Interviewer: The target is an arthropod protein containing the C-terminal domain of transcriptional coactivator p15 (PC4): MPCQGLERNPPAEKKAKMADRTNDKEPTWVLQGKKLLKVREFKGKVYVDIREFYEKNGELLPGKKGISLTPEQWRKLLSVGEEVNETVSSMC

The starting nanobody is: QVQLQESGGGLVQPGGSLRLSCAASGFTFGVLQESWVRQAPGEGREWVSDINVRGGFKFYADSVKGRFTIARDNVKNTLYLLMDSLKSDDTAVYYCARIVLEVAGGETSVKLHWGQGTQVTVSS

The two are predicted to dock like this:
Amino acid sequence: MPCQGLERNPPAEKKAKMADRTNDKEPTWVLQGKKLLKVREFKGKVYVDIREFYEKNGELLPGKKGISLTPEQWRKLLSVGEEVNETVSSMC
Amino acid sequence: QVQLQESGGGLVQPGGSLRLSCAASGFTFGVLQESWVRQAPGEGREWVSDINVRGGFKFYADSVKGRFTIARDNVKNTLYLLMDSLKSDDTAVYYCARIVLEVAGGETSVKLHWGQGTQVTVSS
């Protein structure tokens, strides 16, 4: 069972509580270990950045391995998500 | 600054079981993930298991899947690692770790906090 241990995705209802925290400048999610997903702004444009981070003096800083997606590319990724999940499941 | 303290390590025979605990002193907003990370002598650190703060996602390294279970008691603010079917390859110092999103002076940073470590030795 090589894919054992993956849990359910969060409920469909998004929590407004993330907007109540003072982390709205660079919202951050942890995928696994030190692989983070951030929503960030660069030169007036929004990106979804998925990247390995490295530790320096107790801080996690962005590493060289990763990708930044435009919002359109991110939405395209979501649009294929179920098909990709089915493929992943068939290979486990 | 939050201090993390592991306990529950020790000497155990192959096939045995242990439960590690990680108690956090102090109170921290912005915790995104809690993890168990181990380091065997002369090796780098291996991320063994993660749990997100909202409790919906758990991750296990291939080397421990089916044998280890991560759990969190939010009332006690304590992270656990239940280790079953232990093998000699599991011998290591086990650390709990937290990834925390901090906001200070209008700036956001991501911090990685480490515990003190607890020794697990699996030996016949």
């Amino acid at each position: 069972m090589p894919c054992q241990g993956l849990e359910r995705n969060p409920p469909a209802e998004k929590k407004a509580k993330m907007a109540d925290r003072t982390n709205d400048k660079e919202p951050t999610w942890v995928l696994q270990g030190k692989k983070l997903l951030k929503v960030r702004e660069f030169k007036g444009k929004v990106y979804v950045d998925i990247r390995e981070f490295y530790e320096k003096n107790g801080e996690l800083l962005p590493g060289k391995k990763g990708i930044s997606l435009t919002p359109e590319q991110w939405r395209k990724l979501l649009s294929v998500g179920e098909e990709v999940n089915e493929t992943v499941s068939s290979m486990c | 600054q939050v201090q993390l303290q592991e306990s529950g390590g020790g000497l155990v025979q192959p096939g045995g079981s242990l439960r590690l605990s990680c108690a956090a002193s102090g109170f921290t907003f912005g915790v995104l993930q809690e993890s168990w990370v181990r380091q065997a002598p002369g090796e780098g650190r291996e991320w063994v298991s993660d749990i997100n703060v909202r409790g919906g996602f758990k991750f296990y390294a291939d080397s421990v899947k089916g044998r280890f279970t991560i759990a969190r008691d939010n009332v006690k603010n304590t992270l656990y690692l239940l280790m079953d079917s232990l093998k000699s390859d599991d011998t290591a110092v086990y650390y709990c770790a937290r990834i925390v999103l901090e906001v200070a002076g209008g700036e956001t940073s991501v911090k990685l906090h480490w515990g003190q470590g607890t020794q697990v030795t699996v030996s016949s």

Where do they meet?

Designer: Mainly on the target's strands and adjoining loops. With each chain numbered sequentially, binder L32, Q33 and I99 gather around target V30, while binder W47 and D50 meet the loop at target G33. In CDR3, binder V110 and L112 form backbone hydrogen bonds with target L60 and G58. All structures and outcomes here are computed and would need testing at the bench.

Interviewer: What does the first trial, L112->K in CDR3, do?

Designer: Predicted affinity falls steeply. The leucine rests against target E55 and L60, and with lysine the model finds no reliable binding arrangement. A positive charge near E55 might look attractive, but nonpolar contact with L60 probably matters more.

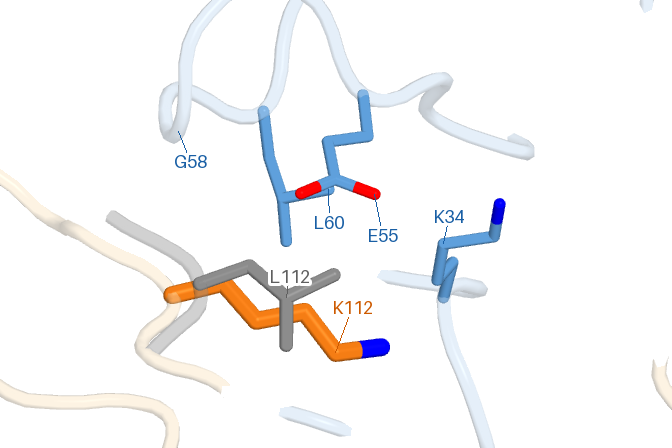
L112->K is laid onto the earlier pose, with the old side chain gray, the new one orange and target K34, E55, G58 and L60 blue. In every panel, a dashed line is a polar contact in that particular model; the text follows the consensus of the predictions, so the two can differ.

Interviewer: What about Q33->V/V103->L/G106->D, across CDR1 and CDR3?

Designer: That variant is predicted to bind far more weakly. In the start, binder Q33 touches target V30 and hydrogen-bonds to the backbone of target G33, binder V103 meets target T22, and binder G106 grazes target K25. The variant cannot be placed with confidence. Valine cannot make glutamine's side-chain hydrogen bond, though any of the three mutations could contribute.

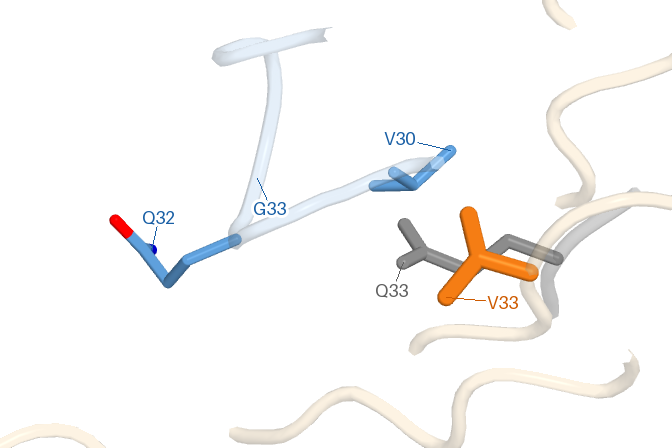
Q33->V is shown beside target V30, Q32 and G33.

Interviewer: And F57->H in CDR2?

Designer: Predicted affinity is about the same. The phenylalanine lies against target R8 and N9, whereas the smaller, more polar histidine keeps no lasting contact. That patch seems to contribute little, and the start remains the current lead.

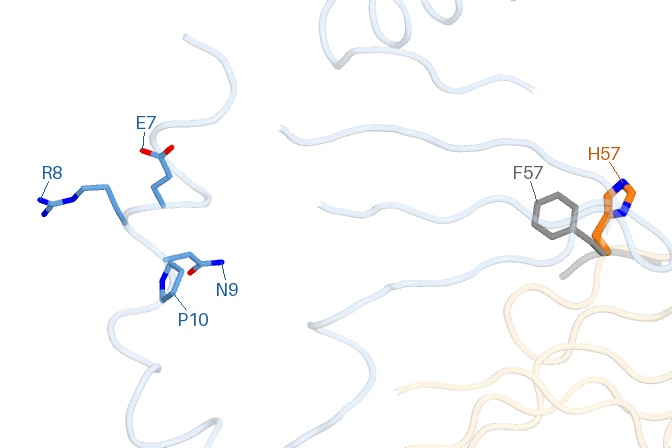
F57->H appears with target E7, R8, N9 and P10.

Interviewer: How does Q33->I fare on its own?

Designer: It underperforms badly in silico. Glutamine's contacts with target V30 and G33 give way to an uncertain pose. Isoleucine could in principle pack against a valine, but it offers nothing to polar backbone groups, which suggests that a purely hydrophobic side chain is a poor match here.

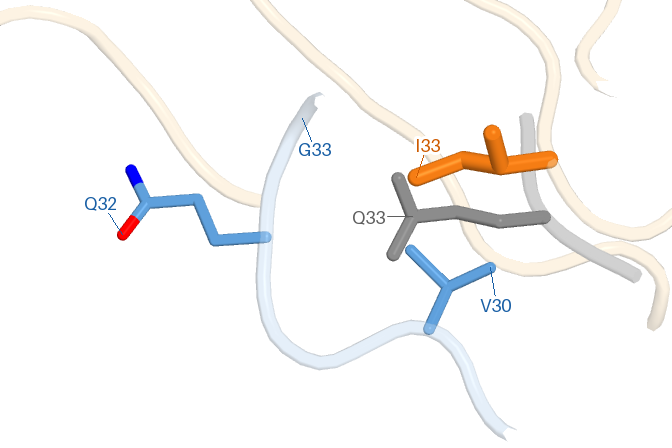
Q33->I is drawn next to target V30, Q32 and G33.

Interviewer: What happens with L101->H/G106->W, both in CDR3?

Designer: The pair is expected to reduce affinity greatly. Binder L101 sits against target N23 and T28, and binder G106 only brushes target K25. Afterward, no dependable complex emerges. Histidine may fit the leucine's space poorly, or bulky tryptophan may hinder a loop shape that glycine allows. The trial cannot separate these.

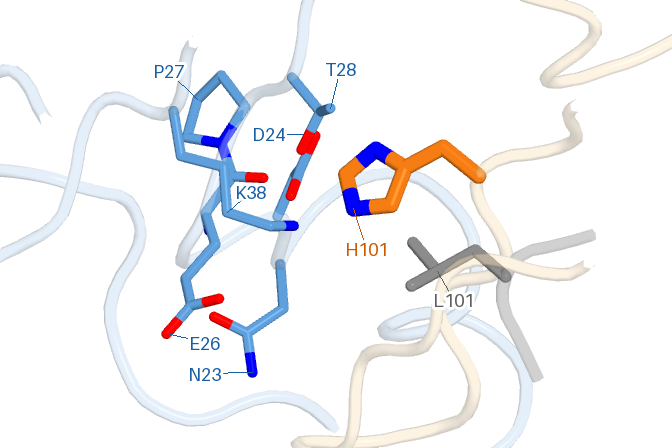
L101->H is shown among target N23, D24, E26, P27, T28 and K38.

Interviewer: And G56->D/K58->R/I99->V, in CDR2 and CDR3?

Designer: Predicted affinity falls. Binder position 56 has no steady contact either way. Binder K58 skims target L6 and E7, while its arginine replacement lies near target R8, a like charge. Binder V99 still meets target V30 and L60, as isoleucine does, but the pose shifts and binder L32 picks up target M18. Charge repulsion and a smaller side chain at the center are both plausible causes.

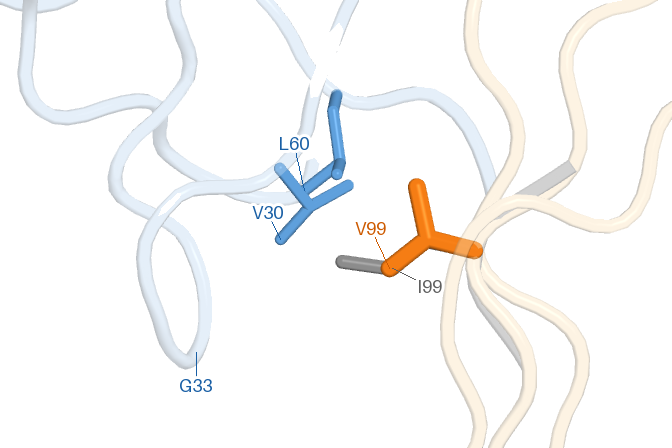
I99->V is shown near target V30, G33 and L60, with the old binder laid onto the new pose.

Interviewer: What does V103->T do in CDR3?

Designer: It leaves predicted affinity essentially unchanged. Valine leans on target T22, and the similarly shaped but more polar threonine hardly reaches it. That contact appears dispensable, and the mutation is not carried forward.

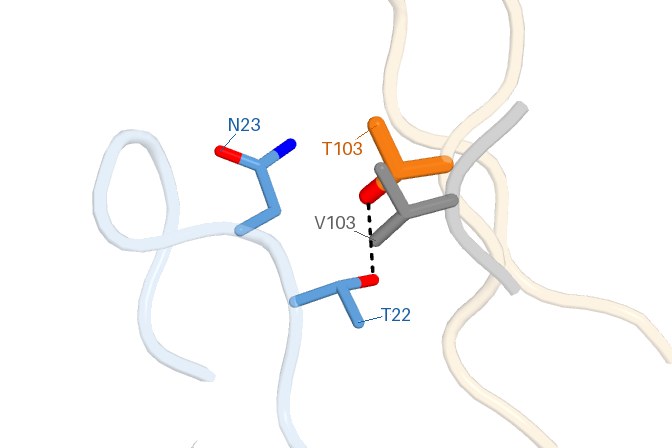
V103->T appears beside target T22 and N23.

Interviewer: Further along that loop, what about S109->P?

Designer: It is predicted to bind much more weakly. The serine only grazes target E59, yet with proline the model cannot settle on a pose. So light a contact hardly explains the loss. Proline restricts the backbone and removes an amide hydrogen, so it may disturb the neighboring backbone pairing of binder V110 with target L60.

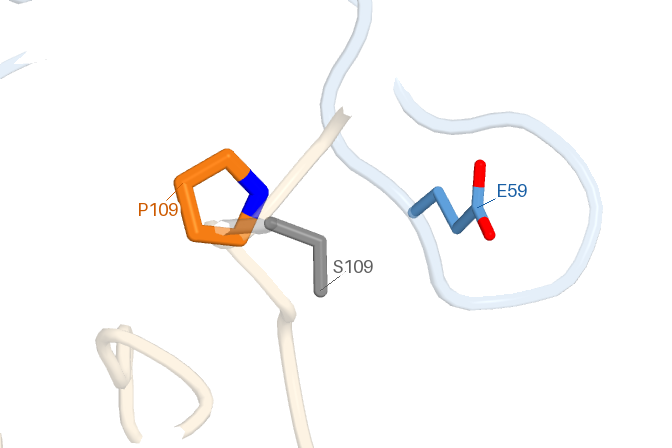
S109->P is drawn with target E59.

Interviewer: How does Q33->H/F59->A/V103->N, with a mutation in each CDR, compare?

Designer: It is roughly level with the current lead in silico, so it is not kept. Binder H33 retains contact with target V30 but lacks the bond to target G33. Binder A59 loses the phenylalanine's contact with target Q32, and binder N103 meets target K25 instead of T22. Meanwhile, binder W47 moves from target G33 and K34 to Q32, and binder D50 loses its bond to target G33. The gains may offset the losses.

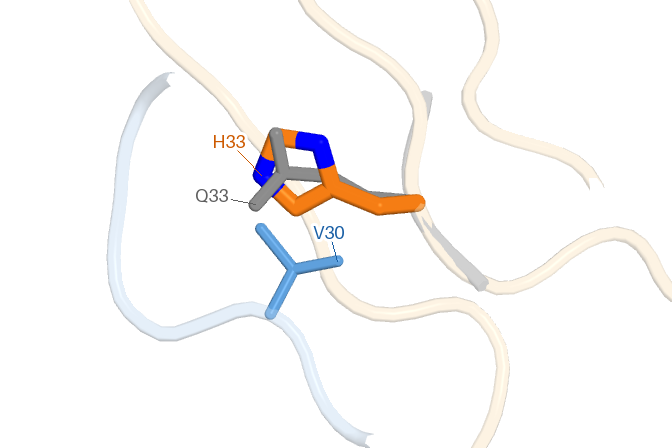
Q33->H is shown by target V30, with the old binder laid onto the new pose.

Interviewer: And L32->R/D50->H, in CDR1 and CDR2?

Designer: Predicted affinity falls sharply. Binder L32 covers target T28 and V30, and binder D50 hydrogen-bonds to the backbone of target G33. The variant has no trustworthy pose. A charge on that largely nonpolar patch could be costly, as could a rigid ring beside the target loop, but neither is tested alone.

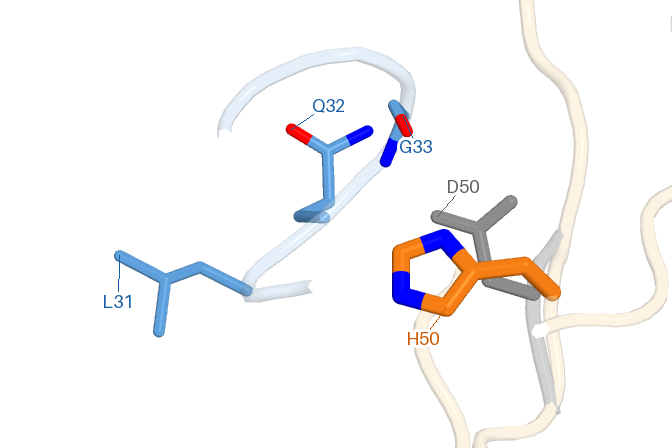
D50->H is laid onto the earlier pose near target L31, Q32 and G33.

Interviewer: What about G106->Q by itself?

Designer: Expected affinity holds steady, and the lead stays as it is. The glycine's faint touch on target K25 disappears, glutamine finds no stable partner, and binder F29 gains contact with target M18. Glycine is apparently not essential here.

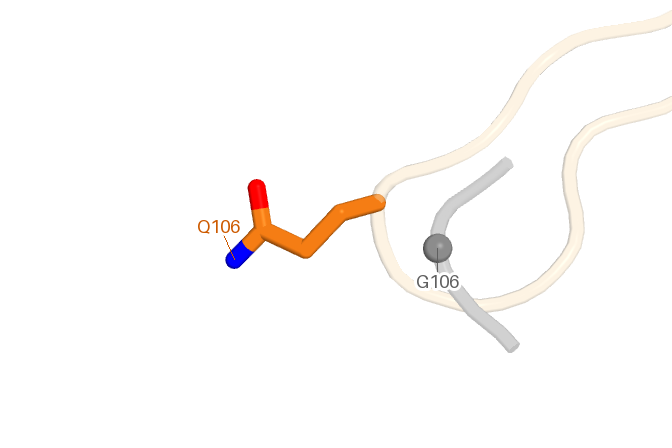
G106->Q is shown with no target residue close enough to draw.

Interviewer: How does F57->Y/L101->T turn out?

Designer: It is predicted to bind about as tightly as the current lead, which stays. Binder position 57 gives up target R8 and N9, position 101 gives up target N23 and T28, and binder V110 loses target L36. However, target D24 gains a contact with binder V103 and a hydrogen bond with binder T108. CDR3 may compensate for a small residue at 101 by engaging elsewhere.

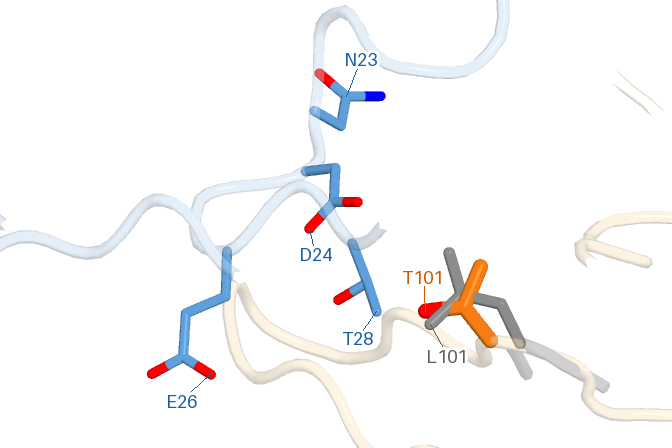
L101->T appears with target N23, D24, E26 and T28.

Interviewer: And L32->Y/I99->L?

Designer: It underperforms by a wide margin in silico. Both original residues press on target V30, with binder L32 also reaching target T28 and binder I99 reaching target L60. The variant yields no convincing complex. Tyrosine adds bulk and leucine moves a branch point, so shape may matter as much as hydrophobicity here, though the blame cannot be divided.

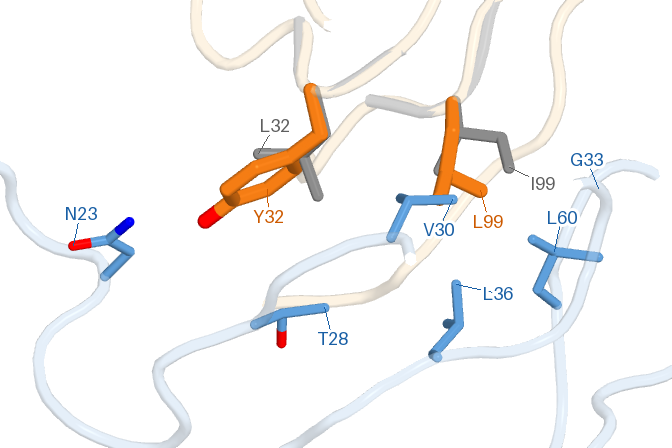
L32->Y/I99->L is laid onto the earlier pose among target N23, T28, V30, G33, L36 and L60.

Interviewer: What does Q33->T do?

Designer: Predicted affinity rises, and this becomes the current lead. Threonine keeps the contact with target V30 without glutamine's bond to target G33, so the contacts alone do not explain the gain. It branches near the backbone like valine and isoleucine, which argues against branching or the missing bond as the sole problem in those variants. Taken with glutamine and histidine, it suggests that this position favors a side chain that packs while retaining some polarity.

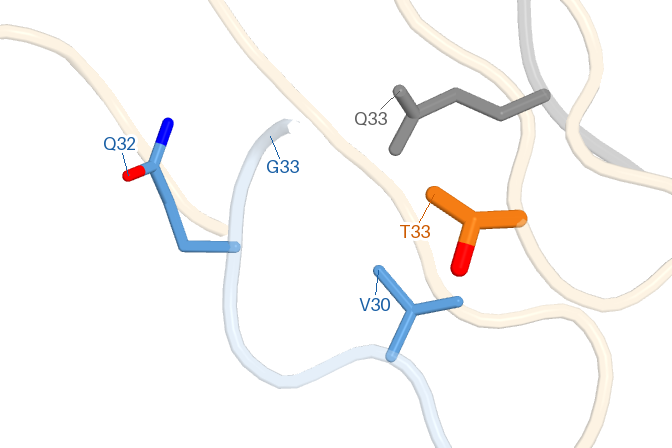
Q33->T is shown beside target V30, Q32 and G33.

Interviewer: On that lead, what about R54->L/K111->M/L112->W, in CDR2 and CDR3?

Designer: Together they are expected to reduce affinity severely. Binder R54 has no persistent contact in this lead, while binder K111 lies against target E59. Binder L112 fits against target E55 and L60 and pairs its backbone with target G58. The mutated binder cannot be positioned reliably. Tryptophan may crowd that pairing, and methionine removes a positive charge beside an acidic residue, but their effects are not isolated.

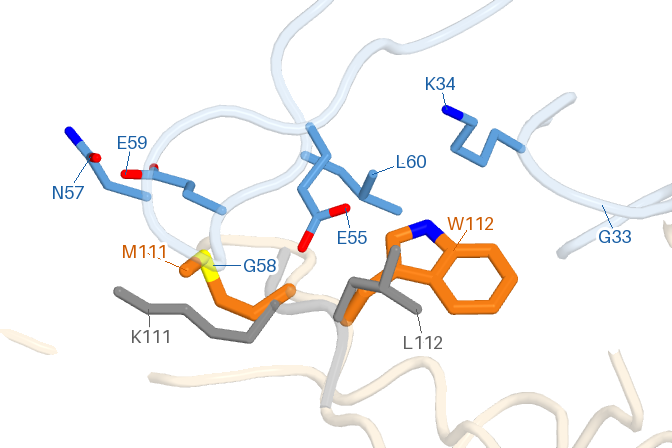
K111->M/L112->W is laid onto the earlier pose near target residues including E55, G58, E59 and L60.

Interviewer: And D50->Q/N52->D/E107->R, in the same two loops?

Designer: This variant is predicted to bind more tightly, and all three mutations join the current lead. Where binder D50 bonds to the backbone of target G33, Q50 bonds to the backbones of both target L31 and G33 and rests against target Q32. Binder position 52 still just brushes target V30, and 107 still has no steady contact. Binder W114 loses its packing against target E55. Glutamine's longer reach and ability to both donate and accept hydrogen bonds offer a likely explanation, although the other charge changes may contribute.

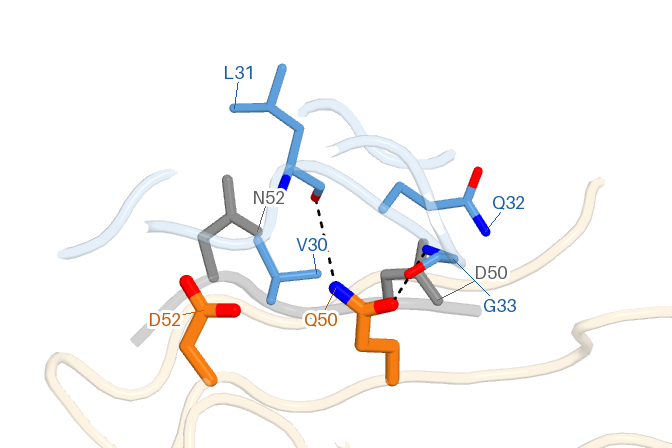
D50->Q/N52->D appears with target V30, L31, Q32 and G33.

Interviewer: What about V100->A/V110->T in CDR3?

Designer: The pair is expected to enhance affinity, and both are carried forward. Binder position 100 makes no lasting target contact before or after. Binder T110 keeps valine's packing and backbone bond with target L60, while trading contact with target L36 for a hydrogen bond to target K38. A hydroxyl on a valine-like shape plausibly suits this partly polar spot, but an indirect effect of the alanine remains possible.

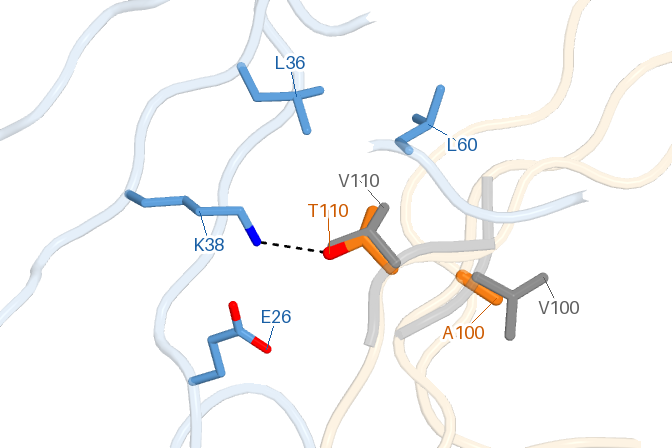
V100->A/V110->T is drawn with target E26, L36, K38 and L60.

Interviewer: Which design comes out best overall?

Designer: The one carrying Q33->T/D50->Q/N52->D/V100->A/E107->R/V110->T, which far outperforms the start in silico: QVQLQESGGGLVQPGGSLRLSCAASGFTFGVLTESWVRQAPGEGREWVSQIDVRGGFKFYADSVKGRFTIARDNVKNTLYLLMDSLKSDDTAVYYCARIALEVAGGRTSTKLHWGQGTQVTVSS

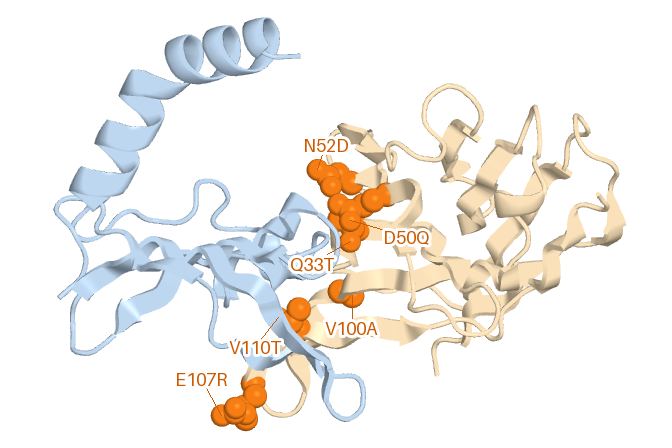
The whole final complex shows the target in pale blue and the binder in pale orange, with side chains that differ from the start as orange spheres.

Interviewer: So what does this target want from a binder?

Designer: The predictions favor a closely fitted aliphatic center, with binder L32, I99 and L112 covering target V30 and L60. Beside it, they favor polar side chains that also pack: threonine at binder 33 against target V30, glutamine at 50 reaching the backbone of target L31 and G33, and threonine at 110 bonding to target K38. Of those three, only the first is supported by a single mutation. The CDR3 backbone pairs with target G58 and L60, while framework W47 covers target G33 and K34 and framework W114 bonds to target E55. Binder positions 57, 103 and 106 tolerate some change.

The predictions argue against a purely hydrophobic residue at binder 33, proline at 109 and lysine at 112. Less certainly, because the mutations come in groups, they disfavor bulkier or reshaped side chains in the aliphatic center and a positive charge close to target R8.